Tuning a nanobody against a DUF1257 protein

A methionine, flexible and oily, sits on a helix in the site where a nanobody (VHH) is modelled against our target, a DUF1257 domain-containing protein from Thermoproteota. A second helix and nearby strands complete the surface.

Target sequence: MVMSHWTVAKVQIKNPNMDLLKKALQIIAKELNVNKVVENYVVHGYRHSQQCQLAIPIRLKYGNGYGVHIDKHGNVNVVVDDHGAPLSSQQFANKLVQYYTALAIMQLAPQLGFQVSQVNELEKGIMIDLVR

Starting nanobody: EVQLQASGGGLVQAGGSLRLSCAASRSISSANSLGWYRQAPGKQRELVASIDILDRTNYPDSVKGRFAISRDNAENTVYLQMNSLKPEDTAVYYCNTRYFSGREFWGQGTQVTVSS

Here is the predicted structure of the unmutated complex.
């Protein structure tokens, strides 16, 4: 019996800054013990495929990695066959939102007159300490 | 699990320059912060330069304009360029990496001695 699980998980980011999105993926890749993020990658599942602008290549039971697809409206989705995967598509999407948002805040803080003094991943999210 | 090897210290006359290097055993591209600290005898360890994942730098006033931190992600190496050195810069210099996981790694120090 084939127990593949092709999934698409929505990422709550619209029209992302692609440099920040790639950096967020690099953090996730490190957590998965993968040393690279690739561009323009076709993600496969058992009987599905999707061209993705960014991906983390990793050997999965039925798939070849986690893809990030941005559609013509700027919507961001995680695409993966996540059967037996270290992260579900939803867990991956949640991490991507958390890291992307943290990086966006780090980028914007100086423009608002703040300095970032500390950034730490906590059990429920990422804490960013700002000082004036 | 990240080993850091600092080098490039030595004896230099006041007004001189040194370049410190810190080679990491693993990728630094995903580190949220890379830094150089120093500790002189009888003093607390203090930050002298940091660079974050967005390549934003920070320096205390005591070294601003004289020191510059940089990194080479391809070589997994962090640098500290030290110019216009003063005797008060004499210290053991340590490199440090911090990751989003909260893991932090420190190198062994390299001695910098600035003679008057």
């Amino acid at each position: 019996m084939v127990m593949s699980h092709w999934t698409v998980a929505k990422v709550q980011i619209k029209n992302p800054n692609m440099d920040l999105l790639k950096k967020a993926l690099q953090i996730i890749a490190k957590e998965l013990n993968v040393n690279k993020v690739v561009e323009n990658y076709v993600v496969h599942g058992y009987r599905h495929s999707q061209q993705c602008q960014l991906a983390i290549p990793i050997r999965l039971k039925y798939g070849n990695g986690y893809g990030v697809h941005i559609d013509k409206h700027g919507n961001v989705n995680v695409v993966v066959d996540d059967h037996g995967a270290p992260l579900s598509s939803q867990q991956f999407a949640n991490k991507l939102v958390q890291y992307y948002t943290a990086l966006a805040i780090m980028q914007l803080a100086p423009q608002l007159g703040f300095q970032v003094s500390q950034v730490n991943e906590l059990e429920k999210g990422i804490m960013i300490d700002l000082v004036r | 699990e990240v080993q850091l090897q600092a080098s490039g210290g030595g004896l230099v006359q006041a007004g001189g320059s040194l370049r410190l290097s810190c080679a990491a055993s693993r990728s630094i591209s995903s580190a949220n912060s890379l830094g150089w600290y120093r500790q002189a005898p009888g003093k607390q360890r203090e930050l002298v330069a940091s660079i974050d994942i967005l390549d934003r730098t920070n320096y205390p006033d005591s070294v601003k304009g004289r020191f510059a931190i940089s990194r080479d992600n391809a070589e997994n190496t962090v640098y500290l360029q030290m110019n216009s050195l003063k005797p008060e810069d004499t210290a053991v210099y340590y490199c440090n990496t911090r990751y989003f996981s909260g893991r932090e790694f420190w190198g062994q120090g390299t001695q910098v001695t600035v003679s008057s």

Nothing here has been measured: all structures and effects on binding are a model's predictions. Residues are numbered sequentially, not by an antibody scheme. Every substitution is in the binder, whose recognition loops are CDR1, CDR2 and CDR3, and each design is compared with the parent, the best design so far.

Problem: What follows from Arg56Ser in CDR2 with Phe100Arg in CDR3?

Solution: The pair is predicted to be severely damaging, and no reliable complex emerges. In the parent, Arg56 hydrogen-bonds to the backbone of target Gln107, while Phe100 rests against target Ile27, Tyr99 and Val119. Putting a charge in that hydrophobic patch is probably costly, though either substitution could be responsible.

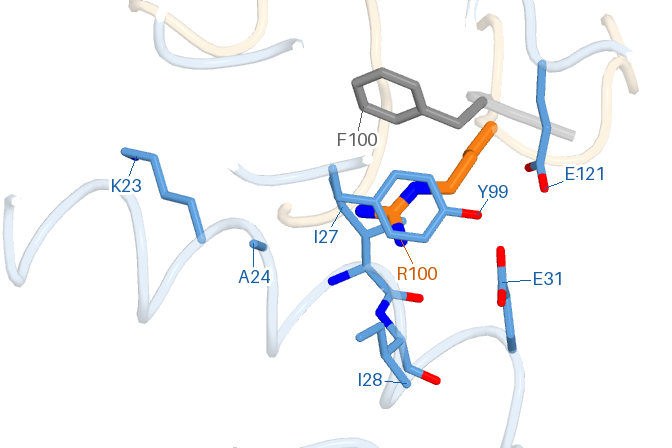
Phe100Arg laid onto the parent's pose near target Ile27, Tyr99 and Glu121, with the old side chain gray, the new orange and target residues blue. Dashes in these pictures mark polar contacts in a single prediction; the discussion ignores those that don't recur across predictions.

Problem: How do Phe100Ile and Ser101Asn fare in CDR3?

Solution: They are predicted to be very damaging, leaving the binder's placement uncertain. Ser101 only grazes target Glu121, so suspicion falls mainly on the loss of the well-packed phenylalanine ring.

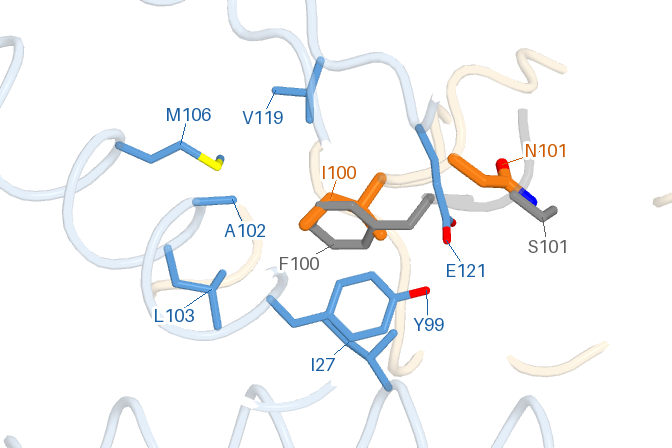
Phe100Ile and Ser101Asn near target Ile27, Tyr99, Val119 and Glu121.

Problem: What about Asn32Arg in CDR1 with Leu54Ala in CDR2?

Solution: This design is predicted to be severely damaging and cannot be placed with confidence. Asn32 hydrogen-bonds to the backbone of target Val119, and Leu54 lies against target Lys23, Met106 and Gln107. Arginine may fit poorly, or alanine may leave a gap.

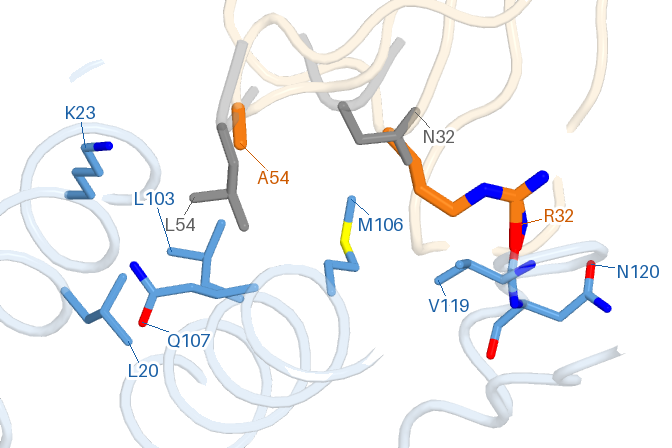
Leu54Ala and Asn32Arg near target Lys23, Met106, Gln107 and Val119.

Problem: What does Phe100Leu do alone?

Solution: It is predicted to be highly damaging, again without a dependable complex. Leucine is hydrophobic too, so the patch formed by target Ile27, Tyr99 and Val119 appears to need a ring's reach and flat shape.

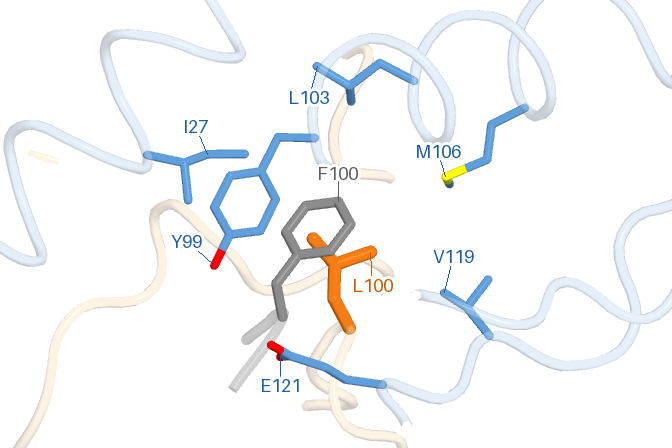
Phe100Leu beside target Ile27, Tyr99 and Val119.

Problem: How does Ser30Ala in CDR1 fare with Arg56Tyr?

Solution: The pair is predicted to be advantageous and makes the new parent. Ala30 touches target Lys30 as serine did. Tyr56 keeps the hydrogen bond to the backbone of target Gln107 and lies against target Pro110. Aromatic rings pair well with proline, a plausible source of the gain, although alanine may contribute.

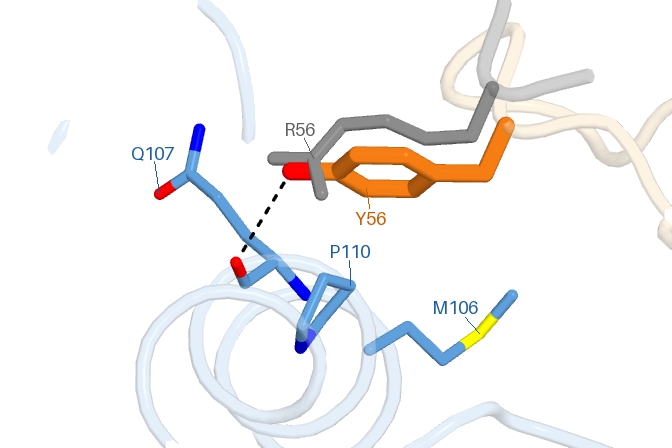
Arg56Tyr beside target Met106, Gln107 and Pro110.

Problem: What is the effect of Asn32Leu?

Solution: It is predicted to be advantageous and is carried forward. Leucine gives up the hydrogen bond to the backbone of target Val119 and nestles against that residue and target Met106. Binder Asn58 also loses its hydrogen bond to target Gln115, so covering these nonpolar side chains seems to outweigh the polar losses.

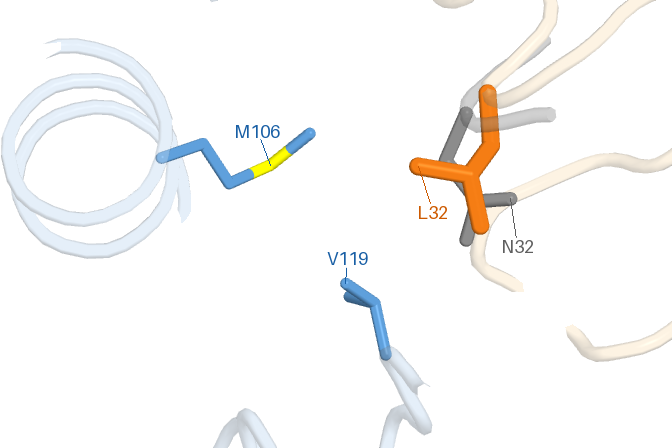
Asn32Leu beside target Met106 and Val119.

Problem: How does Tyr56Trp compare with the parent?

Solution: The larger ring is predicted to be damaging. Tryptophan still meets target Pro110 but loses the hydrogen bond to the backbone of target Gln107, suggesting that tyrosine's hydroxyl matters.

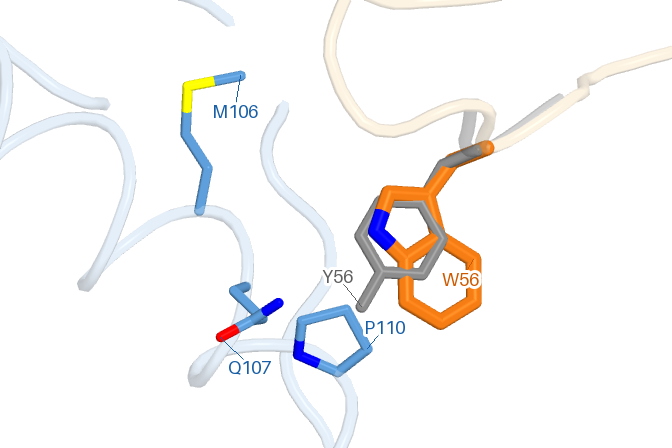
Tyr56Trp beside target Met106, Gln107 and Pro110.

Problem: What happens with Ile53Gln in CDR2 and Arg98His in CDR3?

Solution: Together they are predicted to be severely damaging. Gln53 keeps isoleucine's contact with target Ile27, reaches target Leu103 and hydrogen-bonds to target Lys23. His98 meets target Gln118, whereas arginine only brushed target Val119. Losses elsewhere, including binder Tyr56's hydrogen bond, may outweigh these gains, as may the cost of a polar amide on a hydrophobic surface.

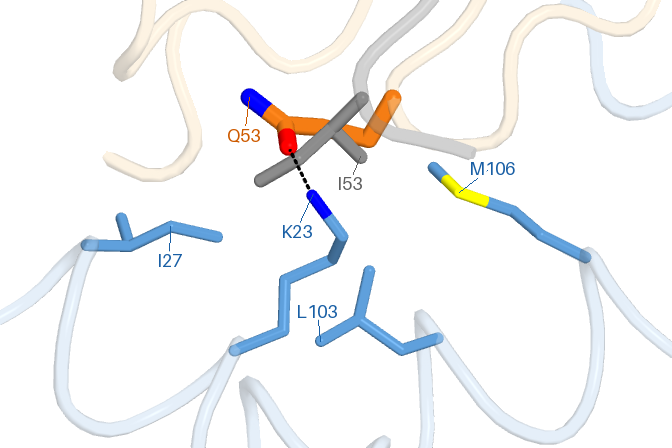
Ile53Gln among target Lys23, Ile27, Leu103 and Met106.

Problem: What comes of Ile53Thr with Phe100Trp?

Solution: The combination is predicted to be damaging. Position 53 trades target Ile27 for Leu103, while Trp100 keeps phenylalanine's packing partners and adds target Ala102, Leu103, Met106 and Ile126. These richer contacts do not explain the decline, and neither substitution can be singled out.

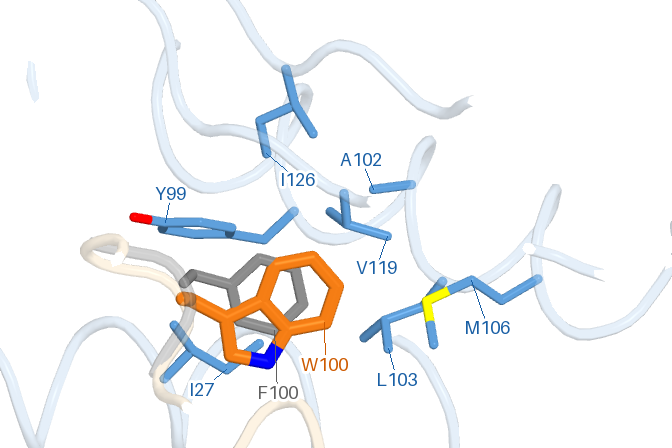
Phe100Trp among target Ile27, Tyr99, Met106, Val119 and Ile126.

Problem: What do Ser29Thr in CDR1 and Tyr99Leu in CDR3 do?

Solution: They are predicted to be tolerated, essentially neutral, and the parent stays. Either residue at 29 merely skims target Gln26. Leu99 largely loses tyrosine's contact with target Lys30, but the backbone of binder Ser27 gains a hydrogen bond to that lysine, perhaps compensating.

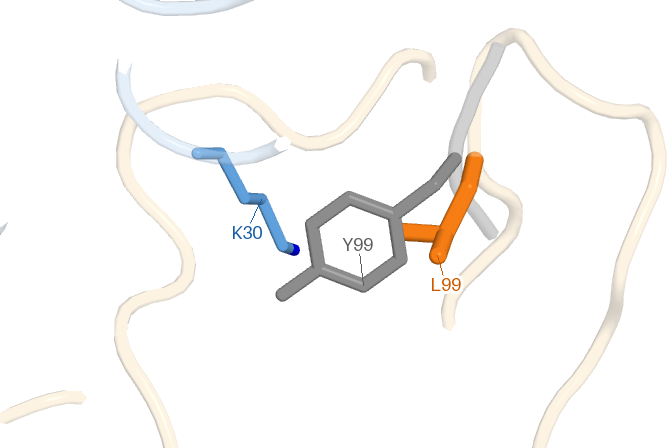
Binder Tyr99Leu beside target Lys30.

Problem: How does Asp52Ile in CDR2 fare with Phe100Gln?

Solution: This pair is predicted to be very damaging, with no trustworthy placement. Asp52 has only a glancing contact with target Met106, so the likelier cause is a polar glutamine replacing the ring against target Ile27, Tyr99 and Val119.

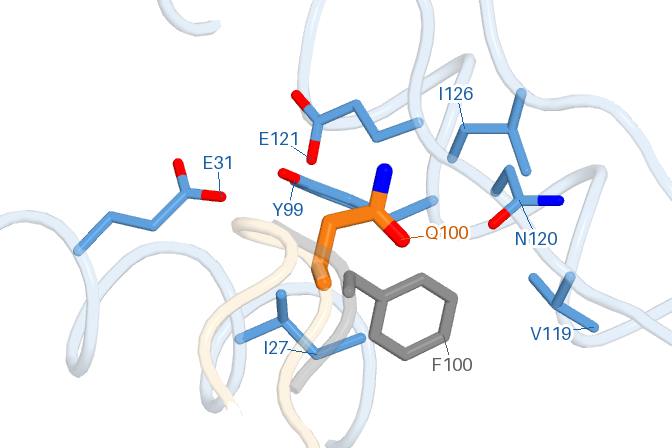
Phe100Gln laid onto the parent's pose near target Ile27, Tyr99 and Val119.

Problem: What if Tyr56Trp and Phe100Ile are combined?

Solution: The result is predicted to be severely damaging. Trp56 again touches target Pro110 without tyrosine's hydrogen bond. Ile100 contacts target Tyr99, Val119 and Ile126 and bonds backbone to backbone with target Glu121, but misses target Ile27. The drop exceeds that for Tyr56Trp alone, reinforcing the case for phenylalanine.

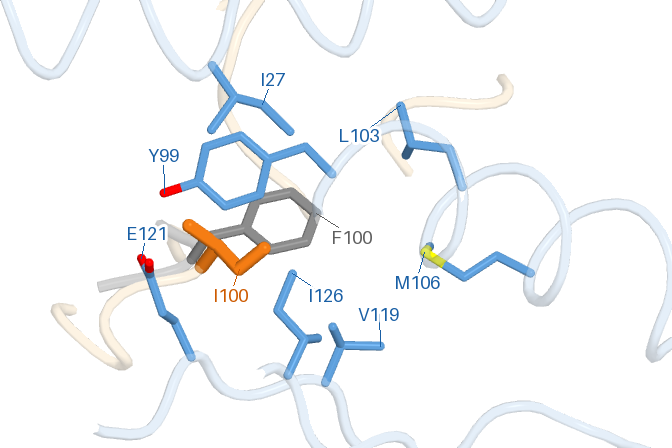
Phe100Ile among target Ile27, Tyr99, Val119, Glu121 and Ile126.

Problem: What follows from Arg26Ile in CDR1 with Leu54Ile?

Solution: The pair is predicted to be advantageous, and both enter the parent. Arg26 holds a positive charge near target Lys30, whereas isoleucine packs against that lysine. Ile54 keeps target Met106 and Gln107 and exchanges target Lys23 for Leu103, while binder Asp55 gains a salt bridge to Lys23. Reduced repulsion, hydrophobic packing and the new charge pair could all contribute.

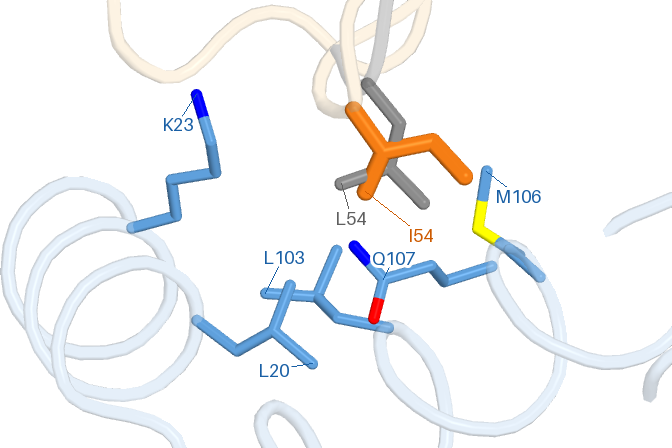
Leu54Ile among target Lys23, Leu103, Met106 and Gln107.

Problem: How do Ser29Asn and Ala30Leu fare?

Solution: They are predicted to be damaging. Asn29 loses serine's faint touch on target Gln26, while Leu30 extends beyond target Lys30 to Gln26 and Ile27. Its bulk may displace neighbours: binder Ile26 leaves target Lys30, and binder Ile53 loses both target Ile27 and its backbone hydrogen bond to target Lys23.

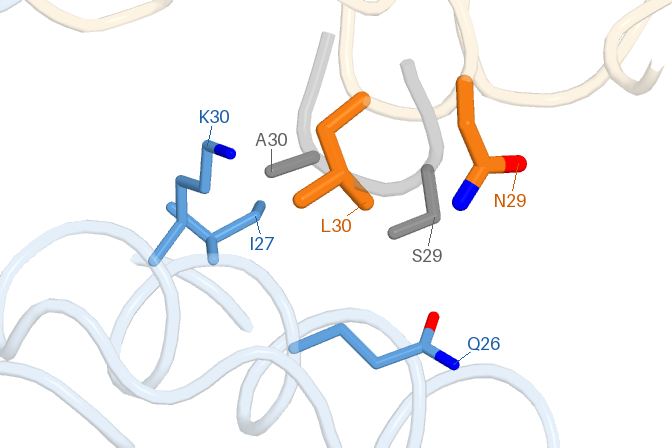
Ala30Leu and Ser29Asn near target Gln26, Ile27 and Lys30.

Problem: What about Ile54Ser with Ser101Trp?

Solution: This design is predicted to be highly damaging, and its docking is uncertain. Serine probably cannot replace isoleucine against target Leu103, Met106 and Gln107, though a bulky tryptophan near target Glu121 could also interfere.

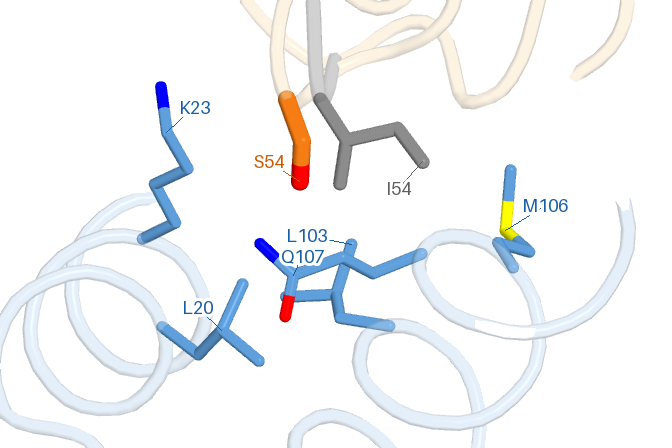
Ile54Ser near target Leu103, Met106 and Gln107.

Problem: What does Asp52Tyr do?

Solution: It is predicted to be damaging. Tyrosine settles on target Met106, which aspartate scarcely reached, but binder Ile53 loses contact with target Leu103. The ring may gain its place at its neighbour's expense.

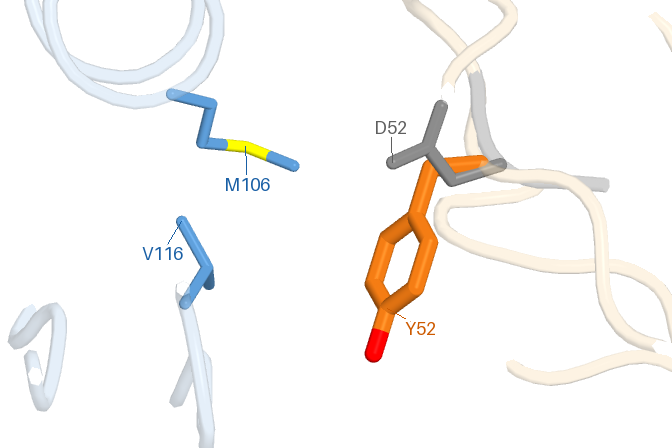
Asp52Tyr beside target Met106 and Val116.

Problem: What is the effect of Ala30His?

Solution: Histidine is predicted to be severely damaging. It keeps target Lys30 and adds target Ile27, but binder Asp55 loses its salt bridge and binder Tyr99 leaves Lys30. Although binder Arg71 no longer sits near the like charge of target Lys23, the extra bulk seems to unsettle the interface.

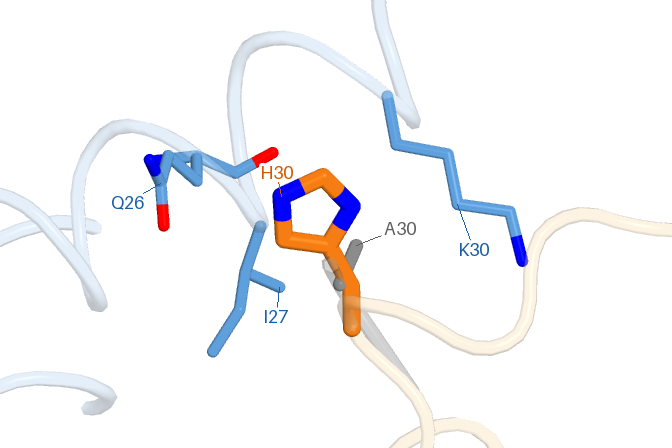
Ala30His beside target Gln26, Ile27 and Lys30.

The best design carries Arg26Ile, Ser30Ala, Asn32Leu, Leu54Ile and Arg56Tyr. Together these are predicted to be strongly advantageous over the start, with a confidently modelled interface.

Final nanobody: EVQLQASGGGLVQAGGSLRLSCAASISISAALSLGWYRQAPGKQRELVASIDIIDYTNYPDSVKGRFAISRDNAENTVYLQMNSLKPEDTAVYYCNTRYFSGREFWGQGTQVTVSS

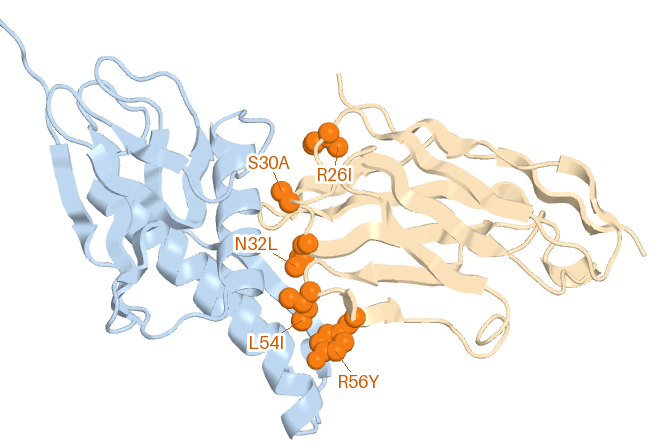
The final complex, with the target pale blue, the binder pale orange and side chains that differ from the start as orange spheres.

The predictions favor a hydrophobic interface built from well-matched shapes. Binder Phe100 spans target Ile27, Tyr99 and Val119 and bonds to the backbone of target Glu121. Aliphatic side chains at binder positions 32, 53 and 54 gather around target Met106, between them also reaching target Ile27, Leu103 and Val119. Binder Tyr56 supplies a ring for target Pro110 and a hydrogen bond for the backbone of target Gln107. The target's lysines are met differently: Lys30 by binder Ile26 and a small Ala30, and Lys23 by acidic Asp55 and the backbone of Ile53.

The predictions argue against replacing binder Phe100, adding bulk at 30 or 52, or putting tryptophan at 56. More tentatively, since these substitutions come in pairs, they disfavor small or polar residues at 53 and 54 and positive charge at 26 and 32. Extra contacts deserve caution when they cost a neighbour its own.